Interviewer: The target is a DUF1858 domain-containing protein from Rhodobacterales: MRHEIDDPDLPLAELLRRWPGAIAPFLARRMICPGCPIAPFHTVRDACAEYDLDEDSFRAEIRAAAKLS

The starting nanobody, numbered sequentially along its chain, is: EVQLVESGGGLVQPGGSLTLSCAASGSFDYILNSAWYRQAPGKKRELVAGRTNDGSTVYMDSVKGRFTISRDNAKNSVYLQMNSLRAEDTAVYYCAAIVVIRGLYYRYWGQGTLVTVSS

Predicted complex (target, then binder):
Amino acid sequence: MRHEIDDPDLPLAELLRRWPGAIAPFLARRMICPGCPIAPFHTVRDACAEYDLDEDSFRAEIRAAAKLS
Amino acid sequence: EVQLVESGGGLVQPGGSLTLSCAASGSFDYILNSAWYRQAPGKKRELVAGRTNDGSTVYMDSVKGRFTISRDNAKNSVYLQMNSLRAEDTAVYYCAAIVVIRGLYYRYWGQGTLVTVSS
């Protein structure tokens, strides 16, 4: 079941709080800083739109990184 | 089931002021955060100001000191006070909120209100 981590309206701050390992794909691209003020208001979809990333591919990276945590 | 209704947009001269309002109605456990976004023609939608339910706020750099986000809990409303308006503030402004319903997150958007800053 992937709907919790894949919830389209899950804020990035909550994603990183619940699955700390999910930060790895963001750090690899220098996309988000720890404690970034906009993380409570943005979602994975928002981040993909900002950095022109494919959402399905990026979410796969997030899921993989979350399993390692 | 949740509805956000914006008001307060219009035409204003540079240096002027405008107050945007956003009223939330419907059924939810709580509002996790509220925010104002804007989108100018040909540009991506961007976060202008946000407020979490614990009172933390964020502003984009270009509006700091000019815009203020505030909340009226009794009316389930959030406001954006815009002062010292500039031509580059011209955009459609959208109210957004993330609410929690039975442990799940739902982001709702208003329909948008146009702000035009022109001499």

Designer: All structures and outcomes are computed, not measured, with a model's rating of the interface deciding each effect.

Interviewer: What does N33F/I98R/Y105H do to the starting nanobody?

Designer: It brings a large predicted loss. In the baseline, binder N33 hydrogen-bonds to the backbone of target P40 and rests against F41. Binder Y105 lies across target D7, D9, L10, P11 and E14, while binder I98 only grazes the surface. The model cannot place the candidate reliably, and no single swap can be blamed.

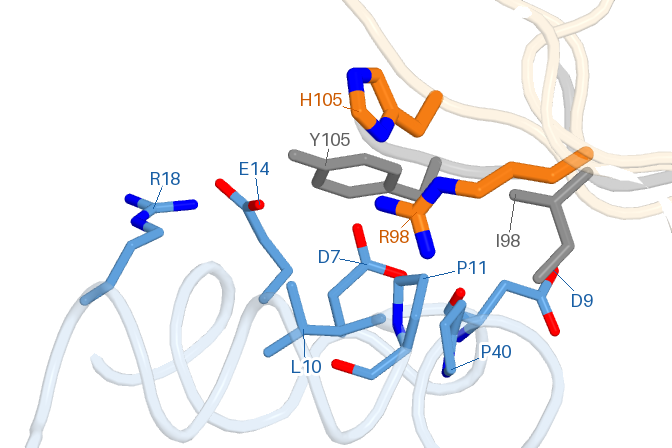
Y105H/I98R overlaid on the baseline pose, with old side chains gray, new ones orange, and target residues, including D9, P11 and E14, blue. Throughout, dashed lines are the polar contacts of just the one model drawn; the text goes by what most predictions agree on, which may be fewer bonds.

Interviewer: What about S34M in CDR1?

Designer: Predicted binding is essentially unchanged, so the baseline stays. Serine and methionine both just brush target F41. Binder I98 picks up a contact with target P11, without evident benefit.

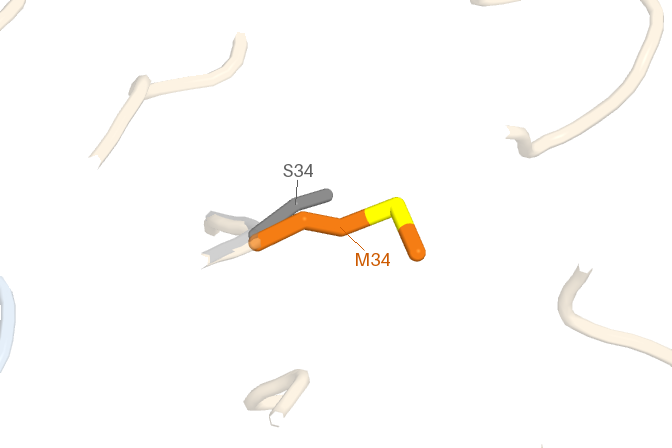
S34M, with no target residue near enough to draw.

Interviewer: And A35M, next door?

Designer: That candidate is less likely to bind, by the model, and is dropped. Alanine sits at the fringe of target F41. Methionine may be hard to accommodate among these neighbors, but there is no dependable pose to confirm it.

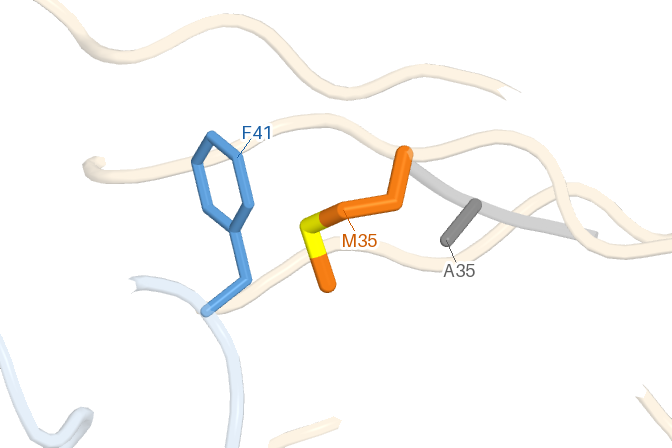
A35M beside target F41.

Interviewer: How does L32Y/N33E/T52I fare?

Designer: It is far inferior by the score. Binder L32 originally skims target P11, while binder N33 and T52 both engage target P40 and F41. Glutamate would put a charge beside that nonpolar pair and lacks asparagine's side-chain hydrogen-bond donor. That is a possible cause, though the swaps come together and their contacts are unresolved.

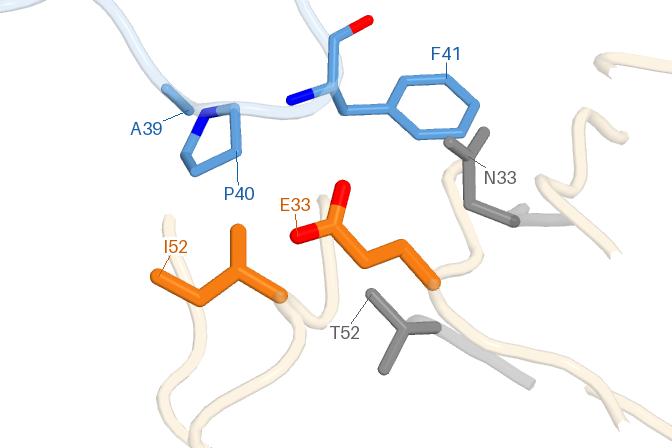
N33E/T52I near target A39, P40 and F41.

Interviewer: What happens with V58F in CDR2?

Designer: It is predicted to weaken binding sharply. Valine nestles against target P37 and F41, whereas the phenylalanine candidate has no trustworthy placement. Simply adding hydrophobic surface here appears not to help.

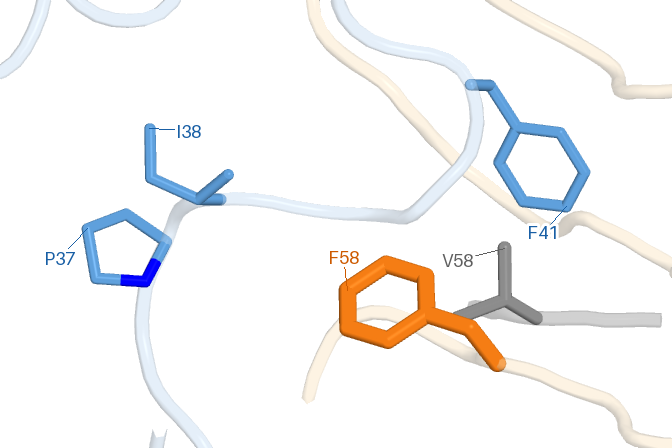
V58F with target P37, I38 and F41.

Interviewer: How about G50A/Y105F/R107A?

Designer: The result is a large predicted loss, with no clear binding geometry. Phenylalanine lacks the hydroxyl with which binder Y105 probably bonds to target E14. Alanine cannot replace the salt bridge from binder R107 to target D46, and G50A adds a methyl near target F41. Any of these could contribute.

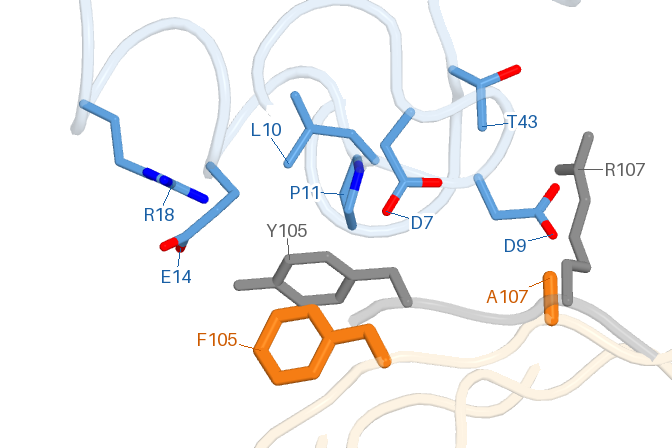
Y105F/R107A overlaid on the baseline pose, with target D7, D9, P11, E14 and T43.

Interviewer: And Y105W alone?

Designer: The model rates it much less likely to bind. Tyrosine covers the target's D7 to P11 loop, bonding to D7 through its backbone and also hydrogen-bonding to E14. Tryptophan's contacts are uncertain, but I infer that tyrosine's shape or hydroxyl matters beyond being aromatic.

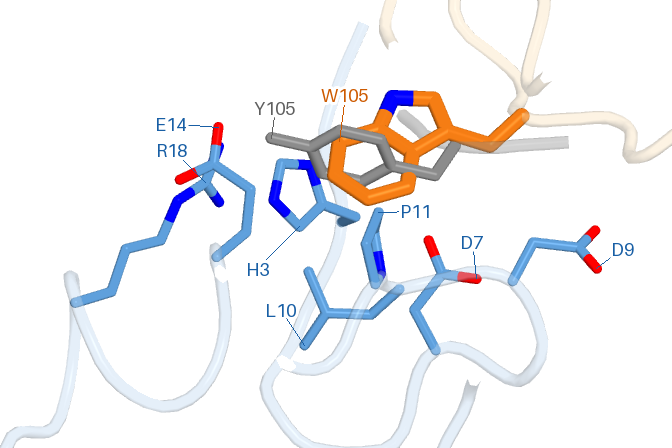
Y105W among target D7, D9, L10, P11 and E14.

Interviewer: What does R107N do?

Designer: It is predicted to diminish binding greatly. Arginine pairs with target D46 and hydrogen-bonds to the backbone of F41, while its own backbone bonds to target D9. Asparagine is shorter and neutral, so it probably cannot span those sites, although the model offers no firm pose.

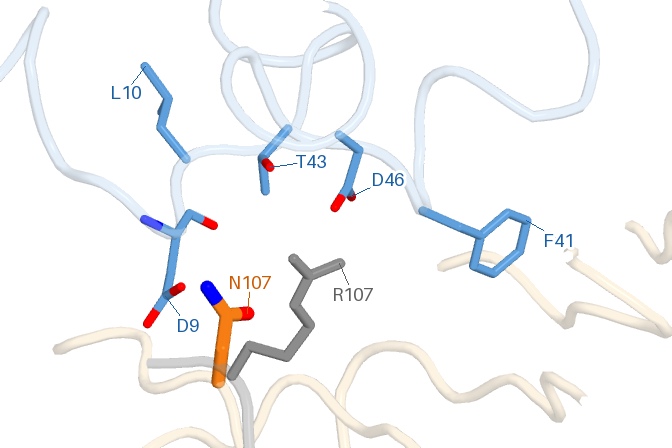
R107N overlaid on the baseline pose, with target D9, F41, T43 and D46.

Interviewer: Suppose the swaps are N33T/S34M/R51I.

Designer: That candidate is far inferior by the score and cannot be positioned with confidence. Binder S34 and R51 have only glancing contact with target F41. Since S34M alone is neutral, suspicion falls on losing R51 or disturbing the bond from N33 to target P40.

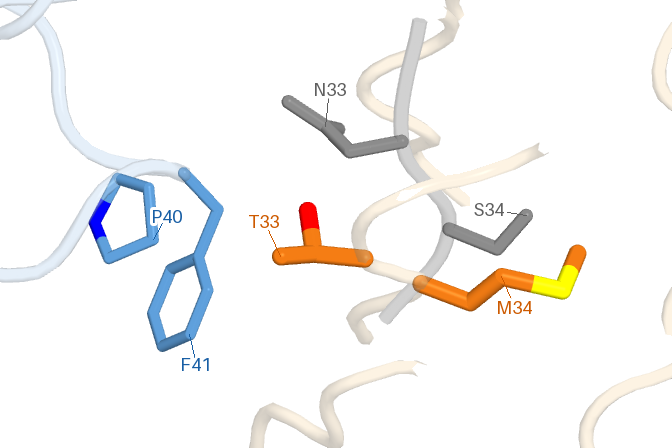
N33T/S34M near target P40 and F41.

Interviewer: What about N33L by itself?

Designer: It gives a large predicted loss. Leucine is close to asparagine in size, but its side chain cannot hydrogen-bond to the backbone of target P40. The new contacts are unresolved, yet this single swap suggests that the polar amide matters, even beside the target's hydrophobic F41.

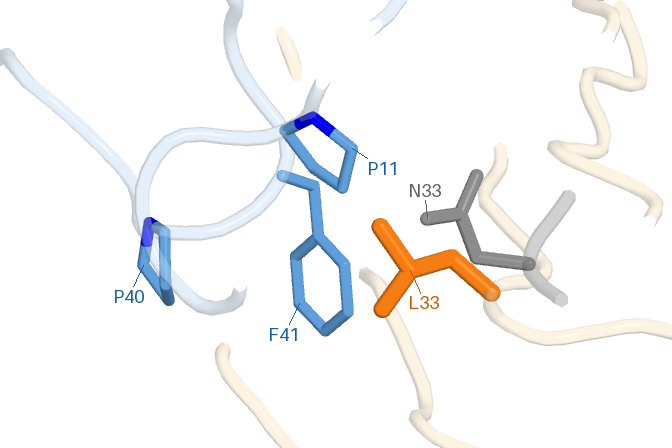
N33L with target P11, P40 and F41.

Interviewer: And I98G/Y105N/R107S?

Designer: Binding is predicted to weaken greatly, so the starting sequence remains the baseline. All three CDR3 side chains shrink. That presumably sacrifices the tyrosine's coverage around target P11 and the arginine's pairing with target D46, though no reliable complex emerges to show it.

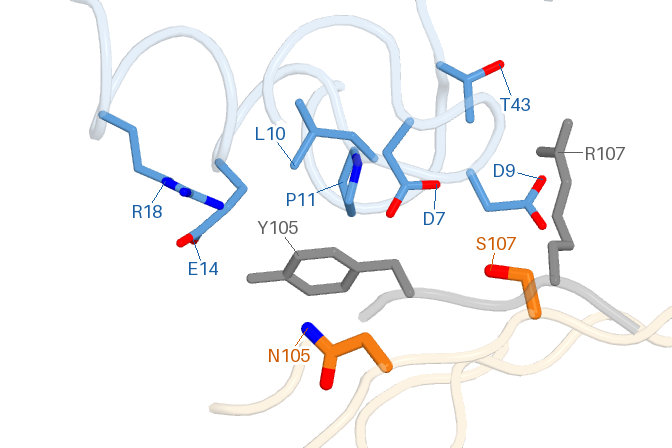
Y105N/R107S overlaid on the baseline pose, with target D7, D9, P11, E14 and T43.

Interviewer: How does S34M/A35M/V58Y compare?

Designer: It is superior by the score and becomes the baseline. Binder M35 now presses against target F41, which alanine hardly reaches. Binder Y58 keeps valine's contacts with target P37 and F41, and binder M34 stays peripheral. The predicted gain comes despite losing the hydrogen bond from binder Y37 to the target's F41 backbone and the salt bridge from binder R107 to target D46.

Taken singly, S34M is neutral, A35M is unfavorable and V58F, which differs from V58Y by only a hydroxyl, is very unfavorable. The swaps may depend on each other, or that hydroxyl may matter. The contacts do not settle which.

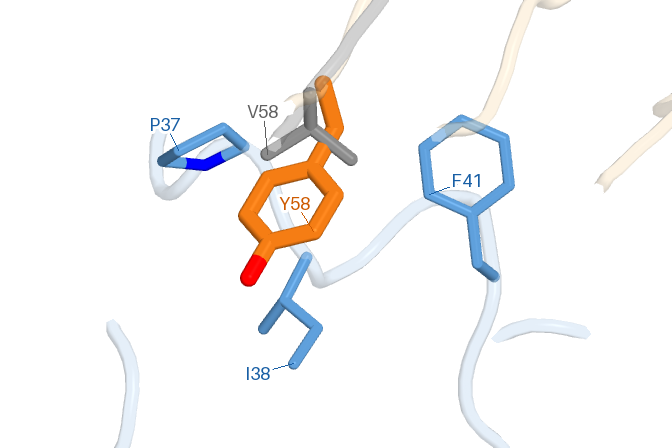
V58Y beside target P37, I38 and F41.

Interviewer: From that baseline, what does G50L/Y106K do?

Designer: It makes binding much less likely, by the model, and is set aside. Binder G50 only grazes target F41, as binder Y106 does target D9. Leucine might crowd its surroundings, or lysine might unsettle CDR3, but without a credible pose both are guesses.

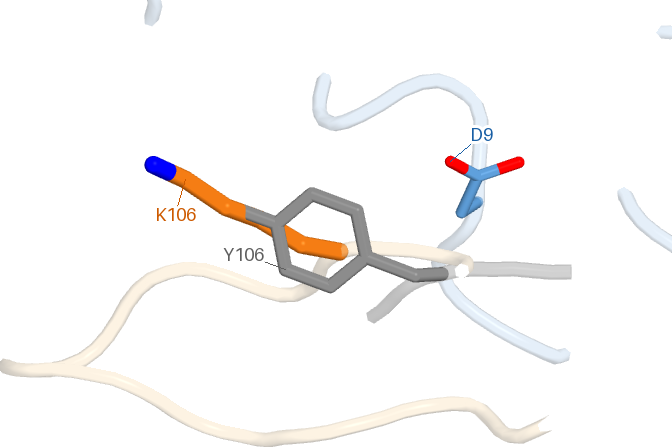
Y106K near target D9.

Interviewer: What about G103R/L104F in CDR3?

Designer: This pair is predicted to boost binding, and both swaps carry forward. The old residues scarcely reach the target. Now binder R103 forms a salt bridge with target E4 and a backbone hydrogen bond to R18, while binder F104 lies against target E4 and D7. The added contacts apparently outweigh having the new arginine near the target's positive R18, though neither swap can take the credit alone.

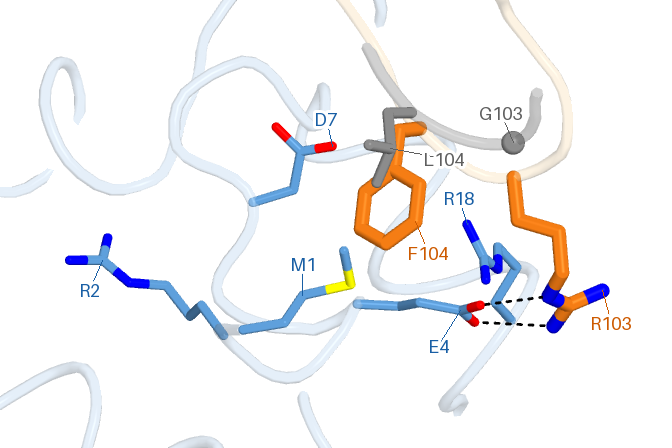
G103R/L104F with target R2, E4, D7 and R18.

Interviewer: And R51S?

Designer: It is a large predicted loss, so arginine stays. Either residue hardly meets target F41, yet with serine the nanobody shifts. Binder N33 loses its hydrogen bond to target P40, binder T52 leaves that same proline, and binder L47 parts from target I38. I infer that R51 supports the binding surface indirectly.

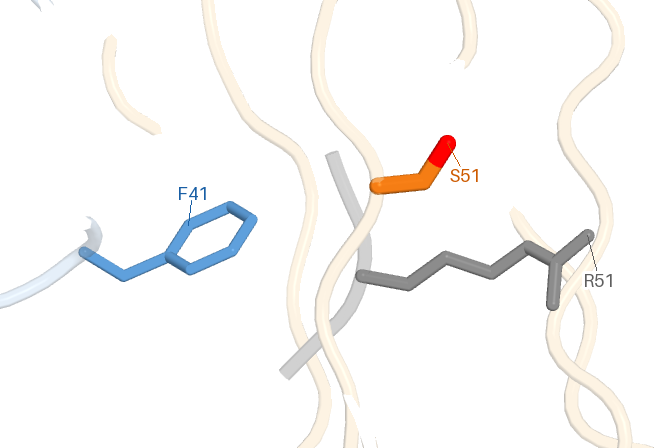
R51S near target F41.

Interviewer: How does L32Y do on its own?

Designer: It is predicted to strengthen binding and joins the baseline. Leucine by now contacts target P11 and E14. Tyrosine keeps both, reaches target P40 and hydrogen-bonds to E14, so a ring with a polar tip seems to suit prolines beside a carboxylate. Binder R107 also regains its salt bridge with target D46. In exchange, binder Y105 gives up its bond to target E14 and its packing against D7, and binder R103 loses its bond to target R18.

This swap is also part of L32Y/N33E/T52I, whose loss may therefore reflect the other two swaps or the different baseline.

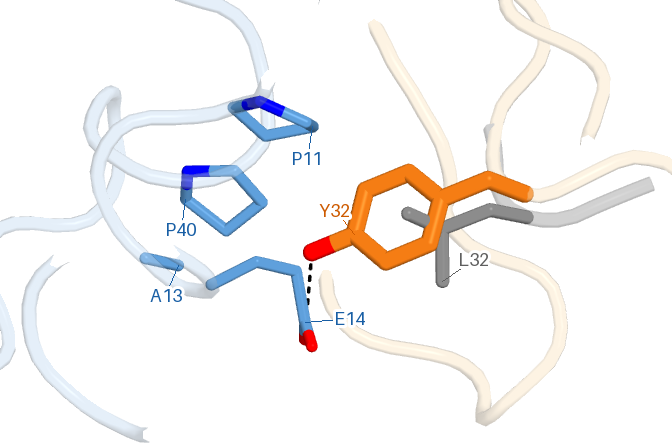
L32Y among target P11, A13, E14 and P40.

Interviewer: What happens with N33H/M35Q?

Designer: The candidate is far inferior by the score and is not kept. Both original residues sit against target F41, with asparagine also bonding to the backbone of target P40. Histidine changes the hydrogen-bonding geometry, and glutamine makes a nonpolar contact polar. Either could hurt, but the new arrangement is uncertain.

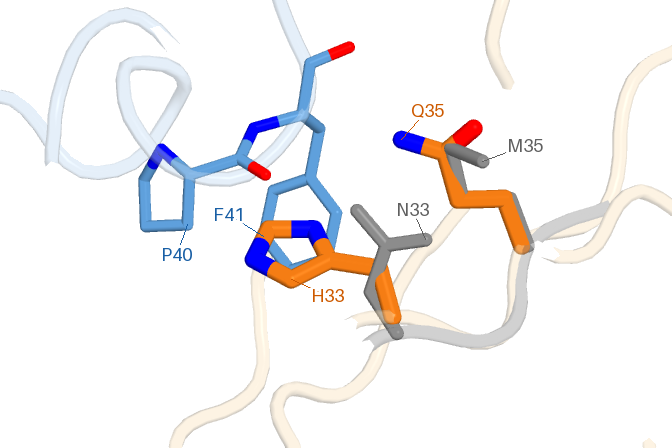
N33H/M35Q overlaid on the baseline pose, with target P40 and F41.

Interviewer: And G50Y/Y58M?

Designer: It is predicted to diminish binding severely, leaving the baseline as it is. Binder Y58 spans target P37, I38 and F41, and methionine removes its ring. Meanwhile, tyrosine at binder position 50 adds considerable bulk near target F41. No convincing pose distinguishes lost packing from crowding.

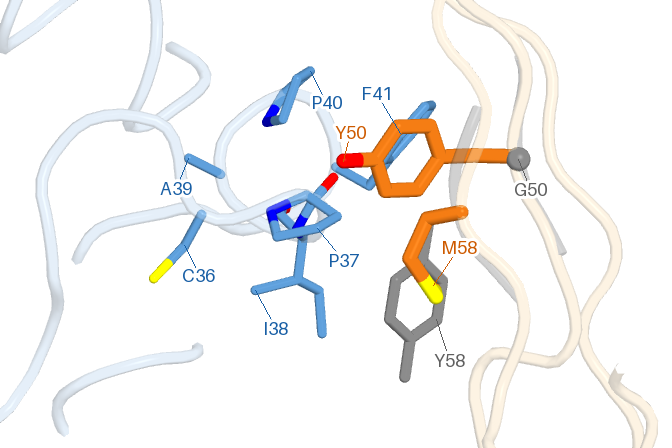
G50Y/Y58M overlaid on the baseline pose, with target C36 through F41.

Interviewer: Which candidate ranks highest overall?

Designer: The one carrying L32Y/S34M/A35M/V58Y/G103R/L104F. It is far superior to the start by the score, and its interface is confidently predicted.

Its sequence is: EVQLVESGGGLVQPGGSLTLSCAASGSFDYIYNMMWYRQAPGKKRELVAGRTNDGSTYYMDSVKGRFTISRDNAKNSVYLQMNSLRAEDTAVYYCAAIVVIRRFYYRYWGQGTLVTVSS

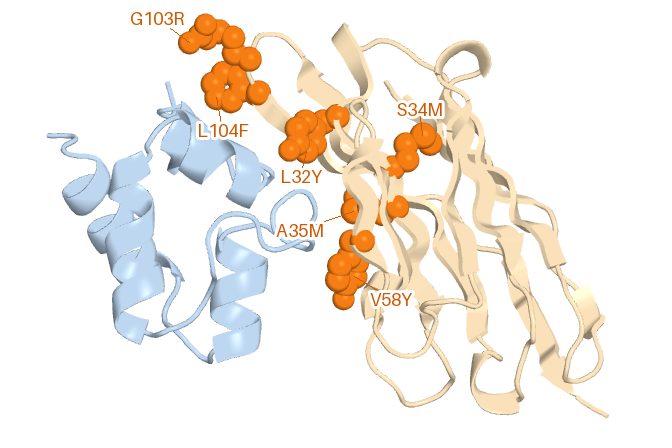
The whole final complex, with the target pale blue, the binder pale orange and side chains that differ from the start as orange spheres.

Interviewer: So what does this target want from a binder?

Designer: The predictions favor close, largely nonpolar packing around the target's P37, I38, P40 and F41, supplied by binder M35, L47, T52 and Y58. M35 and Y58 are supported as a set with M34. Within that patch, the model prefers asparagine at binder position 33, bonding to the target backbone.

Around target P11 and E14, it favors tyrosines at binder positions 32 and 105, which combine flat packing surfaces with hydrogen bonding. Arginines suit the acidic sites, with binder R103 pairing with target E4 and binder R107 with target D9 and D46. Binder F104 adds a ring against target E4 and D7.

The predictions argue against replacing binder N33, Y105 or R107, and against removing R51 merely because it makes little contact. Binder G50 is also safest left small, although its replacements all come with other swaps. Extra bulk near target F41 needs judging in context, since a swap that is unfavorable alone can belong to a favorable combination.